User: What chemical problem does this site on the GAE domain-containing protein from Cryptophyceae pose?

Expert: It offers exposed strand backbone that needs hydrogen-bond partners, beside nonpolar patches mixed with amide and basic side chains. A binder has to cover the nonpolar surface without stranding polar groups away from water. All structures here are computed, as is every verdict on whether a change helps, harms or preserves binding.

User: The target sequence is: MATPQAPVAAPTPVGGGGLGLSAAGNPQMLAYDKNGITARMELVKHPSNKTLTQINASFTSSNAVPVTNFTFQAAVPKHAKLQINPPSSTTIPPSNSGTVTQVFRISNPMHDQKILSMRIKLDFALNGNSVSDVVQLDCFPPGV

The starting minibinder is: DDDDDDFDILAFQFGNLQVEVDADEGTAILRYPNGDIVEAKETADPDVFEFEDKDGNRIVFRFEDDDGTPWVVEAELRR

Predicted structure:
């Protein structure tokens, strides 16, 4: 039987991508909060290999209609490597009624020398309109 | 080029396939859920990578570098 975490009132009134810990105690960051779409990333360091980090991304939408054809691209500098698993869905349910998840894996040999920088691109359809948006993420904690 | 601002390593999904691009090396792979890998075939257009799947279908991705990241902007499956 799954034990769901009690929902936090969404969106939390956090100024500009506040960092806190997930219920599991892992660092969490706000990656995107625009167009009614919120993306959060939980950062899970590999227990024995410090170069490896798994990112558990979650996407929700406050829009009154579904966000459809949702796709996500991620890019990192050449000293790092990146793999991306399939998302749980390409439709984000409306009214914060469900969560789309996607797992990323990063290998950063310079984890103890450089703070990771990442760009993300979100593409989706909302009310029949295609939207594309790019964000650079520079607020990763040290060690990632 | 050793500049930290270049974002040469790109990953995205095409259906259930993982696409991994290294723009610095000019290479790309497509990874099936079972772990099989298909490497990109060379094309005459440096902004286009082409893959041939096991069934002979062509998968074509076009990339644009507007901001220092070569984002995929078109994806097409051809028979």
């Amino acid at each position: 039987m799954a034990t769901p975490q009690a929902p936090v009132a969404a969106p939390t009134p956090v100024g500009g991508g506040g960092l806190g810990l997930s219920a599991a105690g892992n660092p969490q960051m706000l990656a995107y909060d625009k167009n009614g779409i919120t993306a959060r990333m939980e950062l899970v360091k590999h227990p024995s290999n410090k170069t490896l980090t798994q990112i558990n991304a979650s996407f929700t939408s406050s829009n009154a209609v579904p966000v459809t054809n949702f796709t996500f691209q991620a890019a990192v500098p050449k000293h790092a490597k990146l793999q991306i698993n399939p998302p749980s869905s390409t439709t984000i349910p409306p009214s914060n009624s469900g969560t789309v998840t996607q797992v990323f894996r990063i290998s950063n040999p310079m984890h103890d020398q450089k703070i990771l920088s990442m760009r993300i691109k979100l593409d989706f359809a909302l009310n029949g309109n295609s939207v594309s948006d790019v964000v650079q993420l520079d607020c990763f904690p040290p060690g990632v | 080029d050793d500049d930290d601002d270049d974002f040469d390593i790109l990953a995205f999904q095409f259906g259930n396939l993982q696409v991994e691009v290294d723009a610095d090396e000019g290479t790309a792979i497509l990874r099936y859920p079972n772990g099989d890998i298909v490497e990109a075939k060379e094309t005459a257009d440096p902004d286009v990578f082409e893959f041939e799947d096991k069934d002979g279908n062509r998968i074509v991705f076009r990339f644009e570098d507007d901001d220092g990241t070569p984002w995929v902007v078109e994806a097409e499956l051809r028979r």

How do they meet?

Expert: The binder's first strand pairs with the target's, I9 to V76 and A11 to A74. Binder F7 and W71 lie against the region around target R119, while binder Q13 and Q18 reach the target's I84 and N85. This design is the first incumbent, the best so far, on which each round's swaps are made.

User: What does L10Q+F12H+W71F do?

Expert: The modelled interaction gets much weaker, so the start stays. On the first strand, Q10 rests on target A75, which leucine only grazed, and H12 keeps phenylalanine's contact with Q73. On the seventh, F71 loses tryptophan's reach to A74 and A75. A more polar pairing strand may be costly, but no swap is isolated.

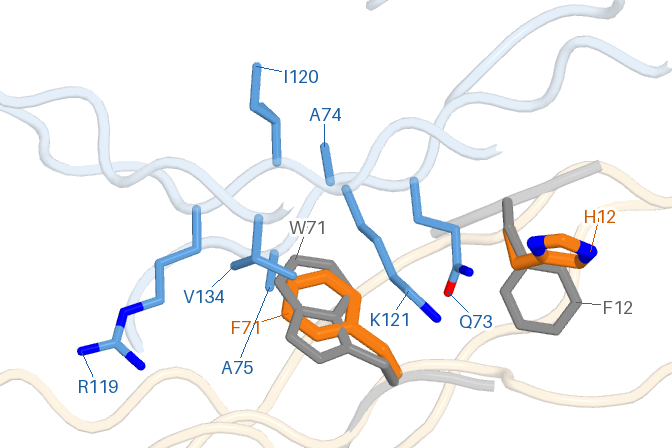
W71F and F12H near target Q73, A75 and R119, with old side chains gray, new ones orange and target residues blue. These views use one predicted model apiece and draw its polar contacts as dashes; the text counts only contacts that most of the models share.

User: And D1E+L10S+A11D?

Expert: It scores far below the incumbent and is dropped. No reliable placement emerges, so new contacts are unknown. Binder D1 had no lasting contact, but A11 sat against target L82 and I84, where a carboxylate would plausibly be hard to bury. L10S could also contribute.

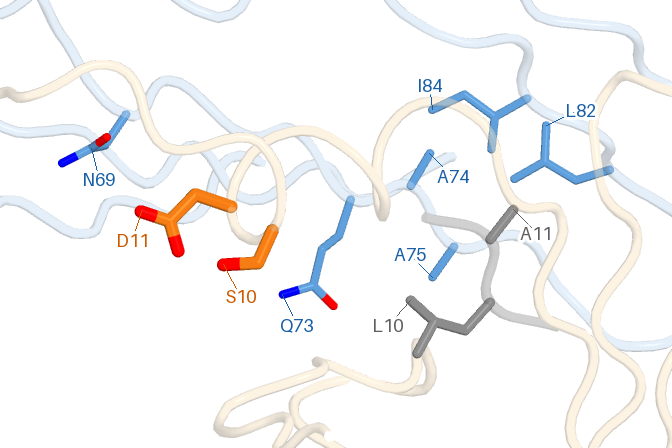
A11D and L10S laid onto the earlier pose, near target A74, L82 and I84.

User: What about T69K alone?

Expert: It is predicted to bind more weakly and is set aside. Threonine, on the binder's seventh strand, hydrogen-bonded to target R119. Lysine puts a positive charge beside that arginine, and binder D67 loses its backbone bond to it. Repulsion probably outweighs the salt bridges gained at target K78.

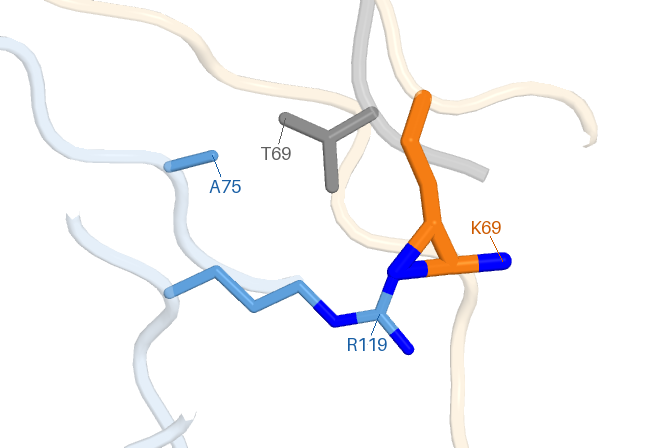
T69K beside target A75 and R119.

User: How does K41V fare?

Expert: Predicted affinity is essentially unchanged, and K41 stays. Neither side chain at this binder loop position makes steady contact with the target.

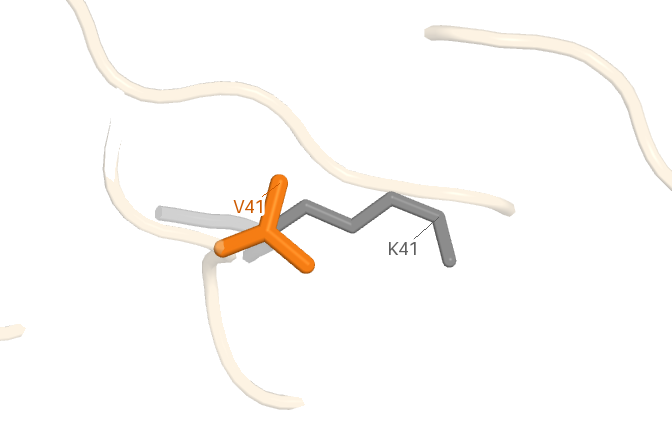
K41V, with no target residue close enough to draw.

User: And Q13A?

Expert: This swap is expected to enhance affinity, and it makes the new incumbent. Glutamine on the first strand bonded to the backbone of target I84 and leaned on N85 and P86. Alanine only brushes that area, and binder Q18 also loses its bond to the I84 backbone. Lost contacts don't explain a gain, though a short side chain may fit beside this loop with less strain.

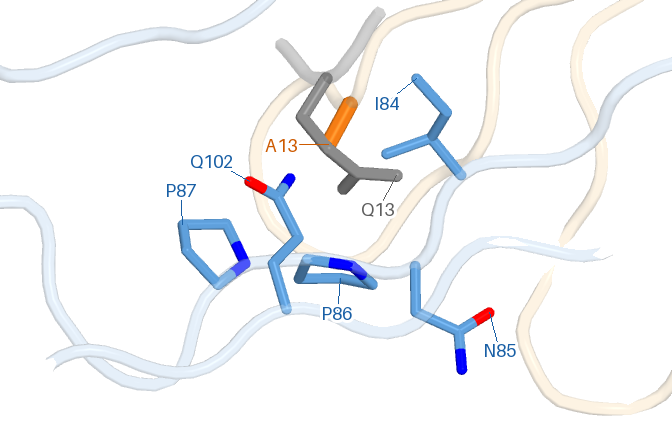
Q13A near target I84, N85, P86 and P87.

User: What happens with F12V+D66V+T69V?

Expert: The modelled interaction gets weaker, so Q13A remains the only adopted swap. Binder V12 still meets target Q73, position 66 on the sixth strand stays out of contact, and V69 trades a hydrogen bond to R119 for packing on A75. Losing that bond or the aromatic ring could matter, but their effects can't be separated here.

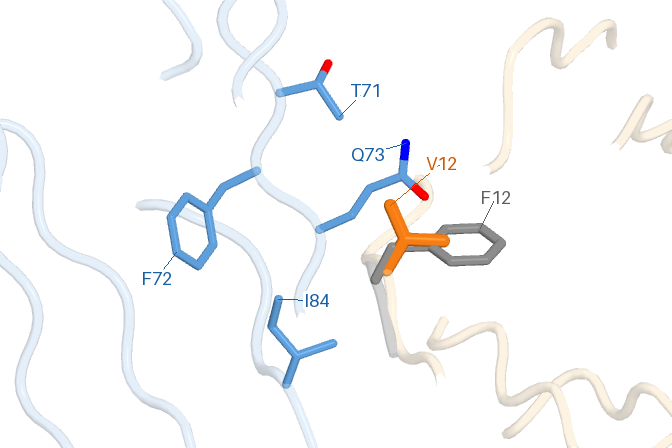
F12V near target T71, F72 and Q73.

User: What about A13S?

Expert: It scores level with the incumbent, which keeps alanine. Serine skims the same target stretch, I84 to P87, suggesting room for a small hydroxyl but no reward for it.

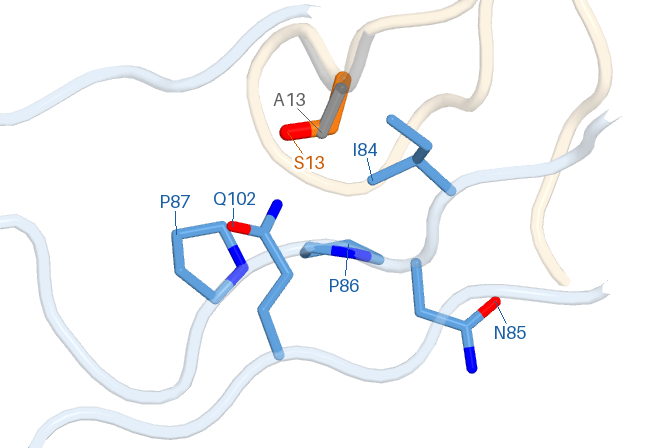
A13S beside target I84 to P87 and Q102.

User: Does V60T change anything?

Expert: The modelled interaction holds about steady, and V60 is retained. These similarly shaped residues on the binder's sixth strand both lack a regular target partner.

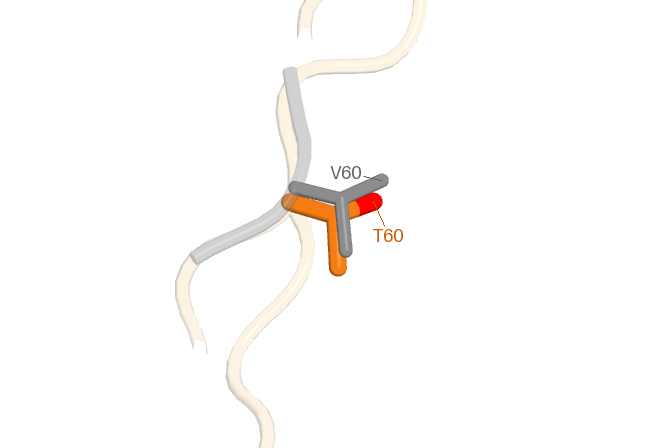
V60T, with no target residue within drawing range.

User: And D3T?

Expert: Binding is predicted to be about as tight, so D3 stays. This aspartate in the binder's opening loop formed a salt bridge with target K78, whereas threonine makes no lasting contact. An exposed ion pair on a probably mobile tail may be worth little.

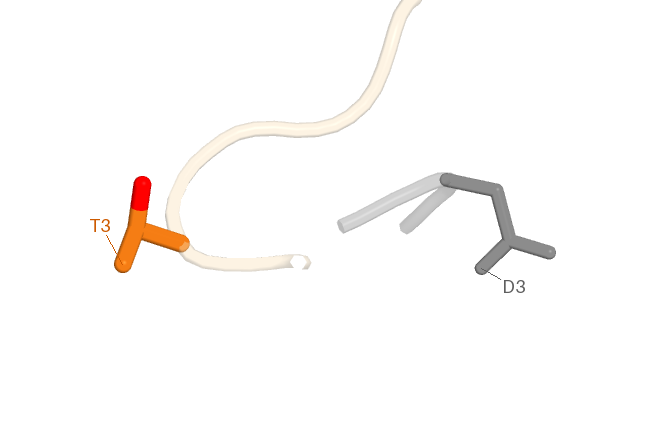
D3T, with the old binder laid onto the new pose and no target residue near enough to draw.

User: How does F12V+A13W+W71F compare?

Expert: It is expected to reduce affinity and isn't kept. Binder W13 spreads over target I84, P86, P87 and T90, V12 still touches Q73, and F71 gives up A74 and A75. The added surface at position 13 doesn't yield a net gain, though any of these swaps could be responsible.

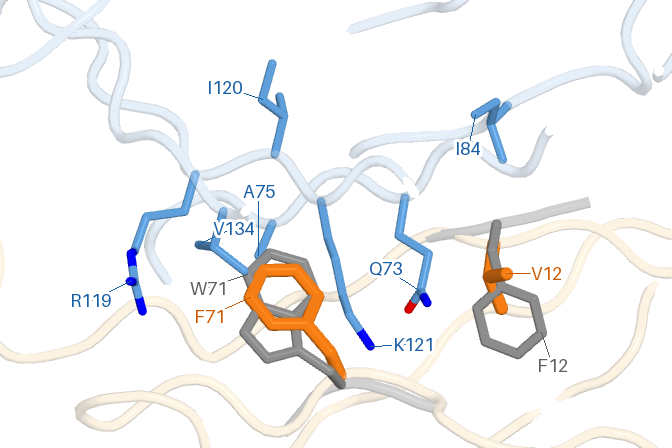
W71F and F12V near target Q73, A75, R119 and K121.

User: What does I9V do?

Expert: Predicted affinity hardly moves, and the incumbent keeps I9. Valine preserves the backbone bond to target V76 and the packing on V76 and K78, and also touches K81. Strand pairing seems to matter more here than one methyl group.

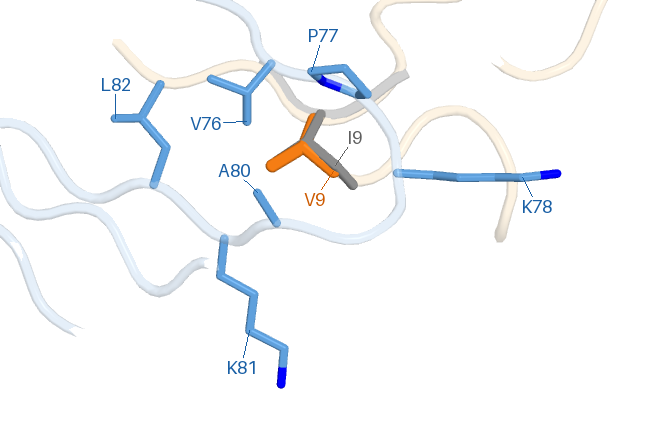
I9V near target V76, K78 and K81.

User: And D6N+F7L+I9F?

Expert: The variant scores about even with the incumbent and isn't adopted. In the binder's opening loop, N6 is as peripheral as aspartate was, and L7 covers phenylalanine's patch except target Q136. F9 keeps the V76 backbone bond while shifting from K78 to K81 and L82. These positions appear to accept different nonpolar shapes, although opposing effects might cancel.

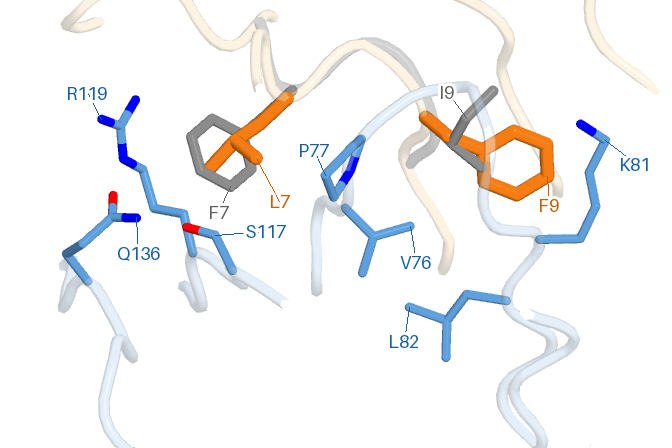
F7L and I9F among target V76, P77, L82, R119 and Q136.

User: What about A13L?

Expert: It is predicted to bind far more weakly, with no dependable pose, so alanine stays. Leucine's branched side chain may crowd the target's I84 to P87 stretch, which alanine and serine only skim. Size alone can't be the explanation, since the variant containing W13 did find a pose.

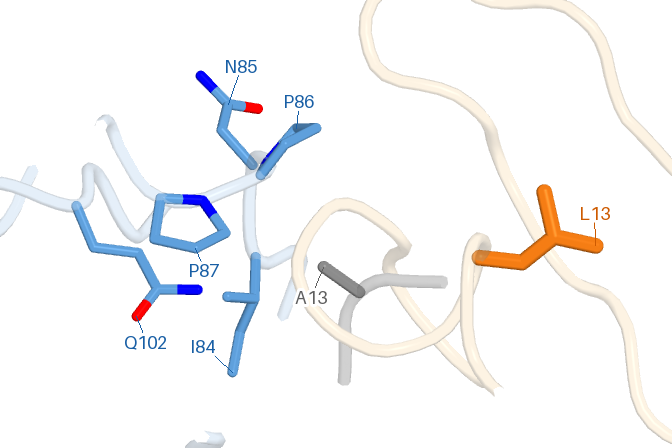
A13L laid onto the earlier pose, beside target I84 to P87.

User: How about F12I+A13S+R31Y?

Expert: This combination scores below the incumbent and is discarded. Binder I12 touches target T71 as well as Q73, but binder V72 loses its packing on Q73. S13 stays peripheral, and Y31 on the third strand grazes Q83 as arginine did. A13S was neutral alone, so suspicion falls on the other swaps, especially F12I, as each variant lacking F12 has scored lower.

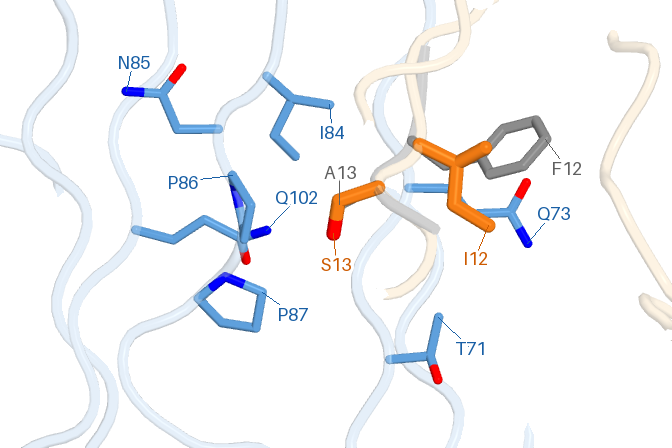
A13S and F12I near target T71, Q73, I84 and P86.

User: What comes of D8P+T69V+R79Q?

Expert: The modelled interaction gets stronger, and all three swaps join Q13A in the incumbent. Proline in the binder's opening loop gives up aspartate's backbone bond to target V76 and nestles against P77 and K78. V69 packs on R119 in place of a hydrogen bond, terminal position 79 remains out of contact, and binder W71 loses A74 and A75. Proline may stiffen the approach to the first strand, but it isn't tested alone, and T69V also appeared in a lower-scoring variant.

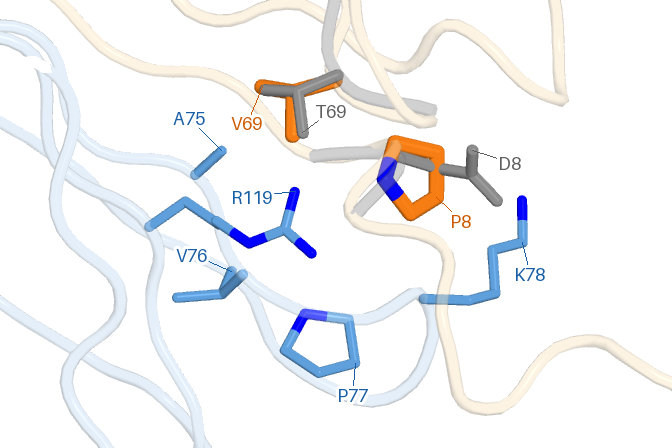
D8P and T69V near target V76, P77, K78 and R119.

User: And L10K+D24H+R31V?

Expert: That set is expected to reduce affinity sharply, and the incumbent stands. Binder K10 hydrogen-bonds to target Q73 and rests on A75, but H24 loses the loop's contact with K78, V31 no longer grazes Q83, and binder V72 stops packing on Q73. Every polar replacement for L10 has come with a large predicted loss, hinting that leucine matters despite its light contact, though other swaps always accompanied it.

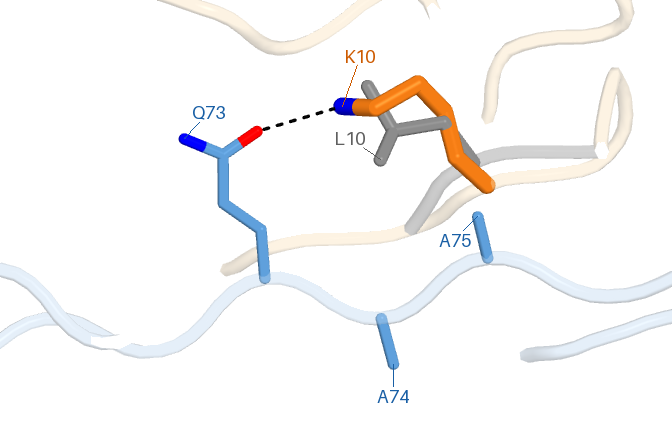
L10K beside target Q73, A74 and A75.

User: What does Q18S+D24E+W71F give?

Expert: Predicted binding is roughly the same, so nothing carries forward. On the second strand, S18 keeps the hydrogen bond to target N85 and exchanges packing on I84 for a bond to its backbone. E24 still meets K78, and F71 matches tryptophan's current contacts. Phenylalanine therefore seems acceptable at 71, at least in this setting.

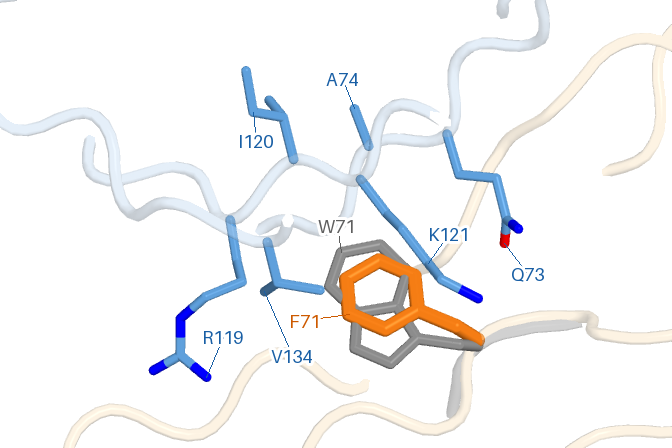
W71F among target Q73, R119, I120, K121 and V134.

User: And Q18D?

Expert: It scores far below the incumbent, has no trustworthy pose and is rejected. Glutamine packed on target I84 and bonded to N85. Like serine, it can donate a hydrogen bond, whereas aspartate's side chain only accepts and would bring charge near a backbone carbonyl. That mismatch is a plausible cause.

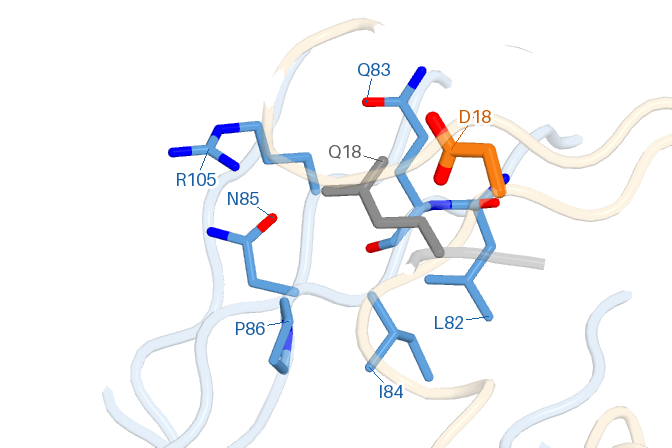
Q18D laid onto the earlier pose, near target Q83, I84 and N85.

User: Which design is best overall?

Expert: The one carrying D8P+Q13A+T69V+R79Q, which is predicted to bind more tightly than the start and has a confidently modelled interface.

Its sequence is: DDDDDDFPILAFAFGNLQVEVDADEGTAILRYPNGDIVEAKETADPDVFEFEDKDGNRIVFRFEDDDGVPWVVEAELRQ

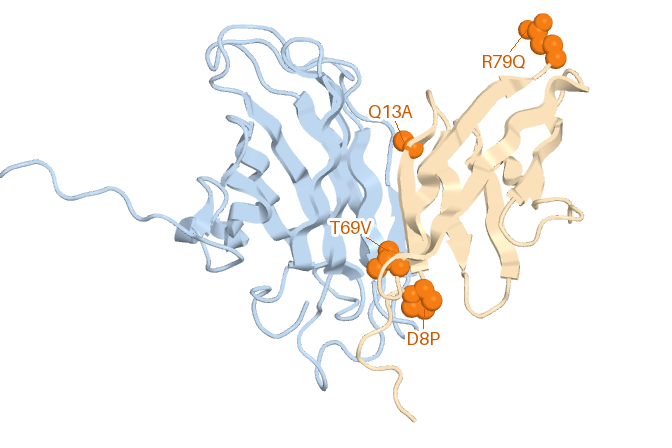
The final complex, with the target pale blue, the binder pale orange and side chains that differ from the start as orange spheres.

User: What does this target want from a binder?

Expert: The predictions favor a strand whose positions 9 and 11 pair with target V76 and A74, with nonpolar side chains at binder 7 and 9 and alanine at 11 against target L82 and I84. They favor a small residue at binder 13, a neutral hydrogen-bond donor at 18 and an aromatic at 71, lying across target Q73, R119, K121 and V134. Proline at 8 and valine at 69 are supported only as part of a combination, as is keeping L10 and F12.

Acidic binder residues complement the target's positive charges, D67 at R119 and D22 and E25 at K78, although the bridge from D3 seems dispensable. The clearest things to avoid are lysine at 69, leucine at 13 and aspartate at 18, with less direct evidence against aspartate at 11 and polar residues at 10.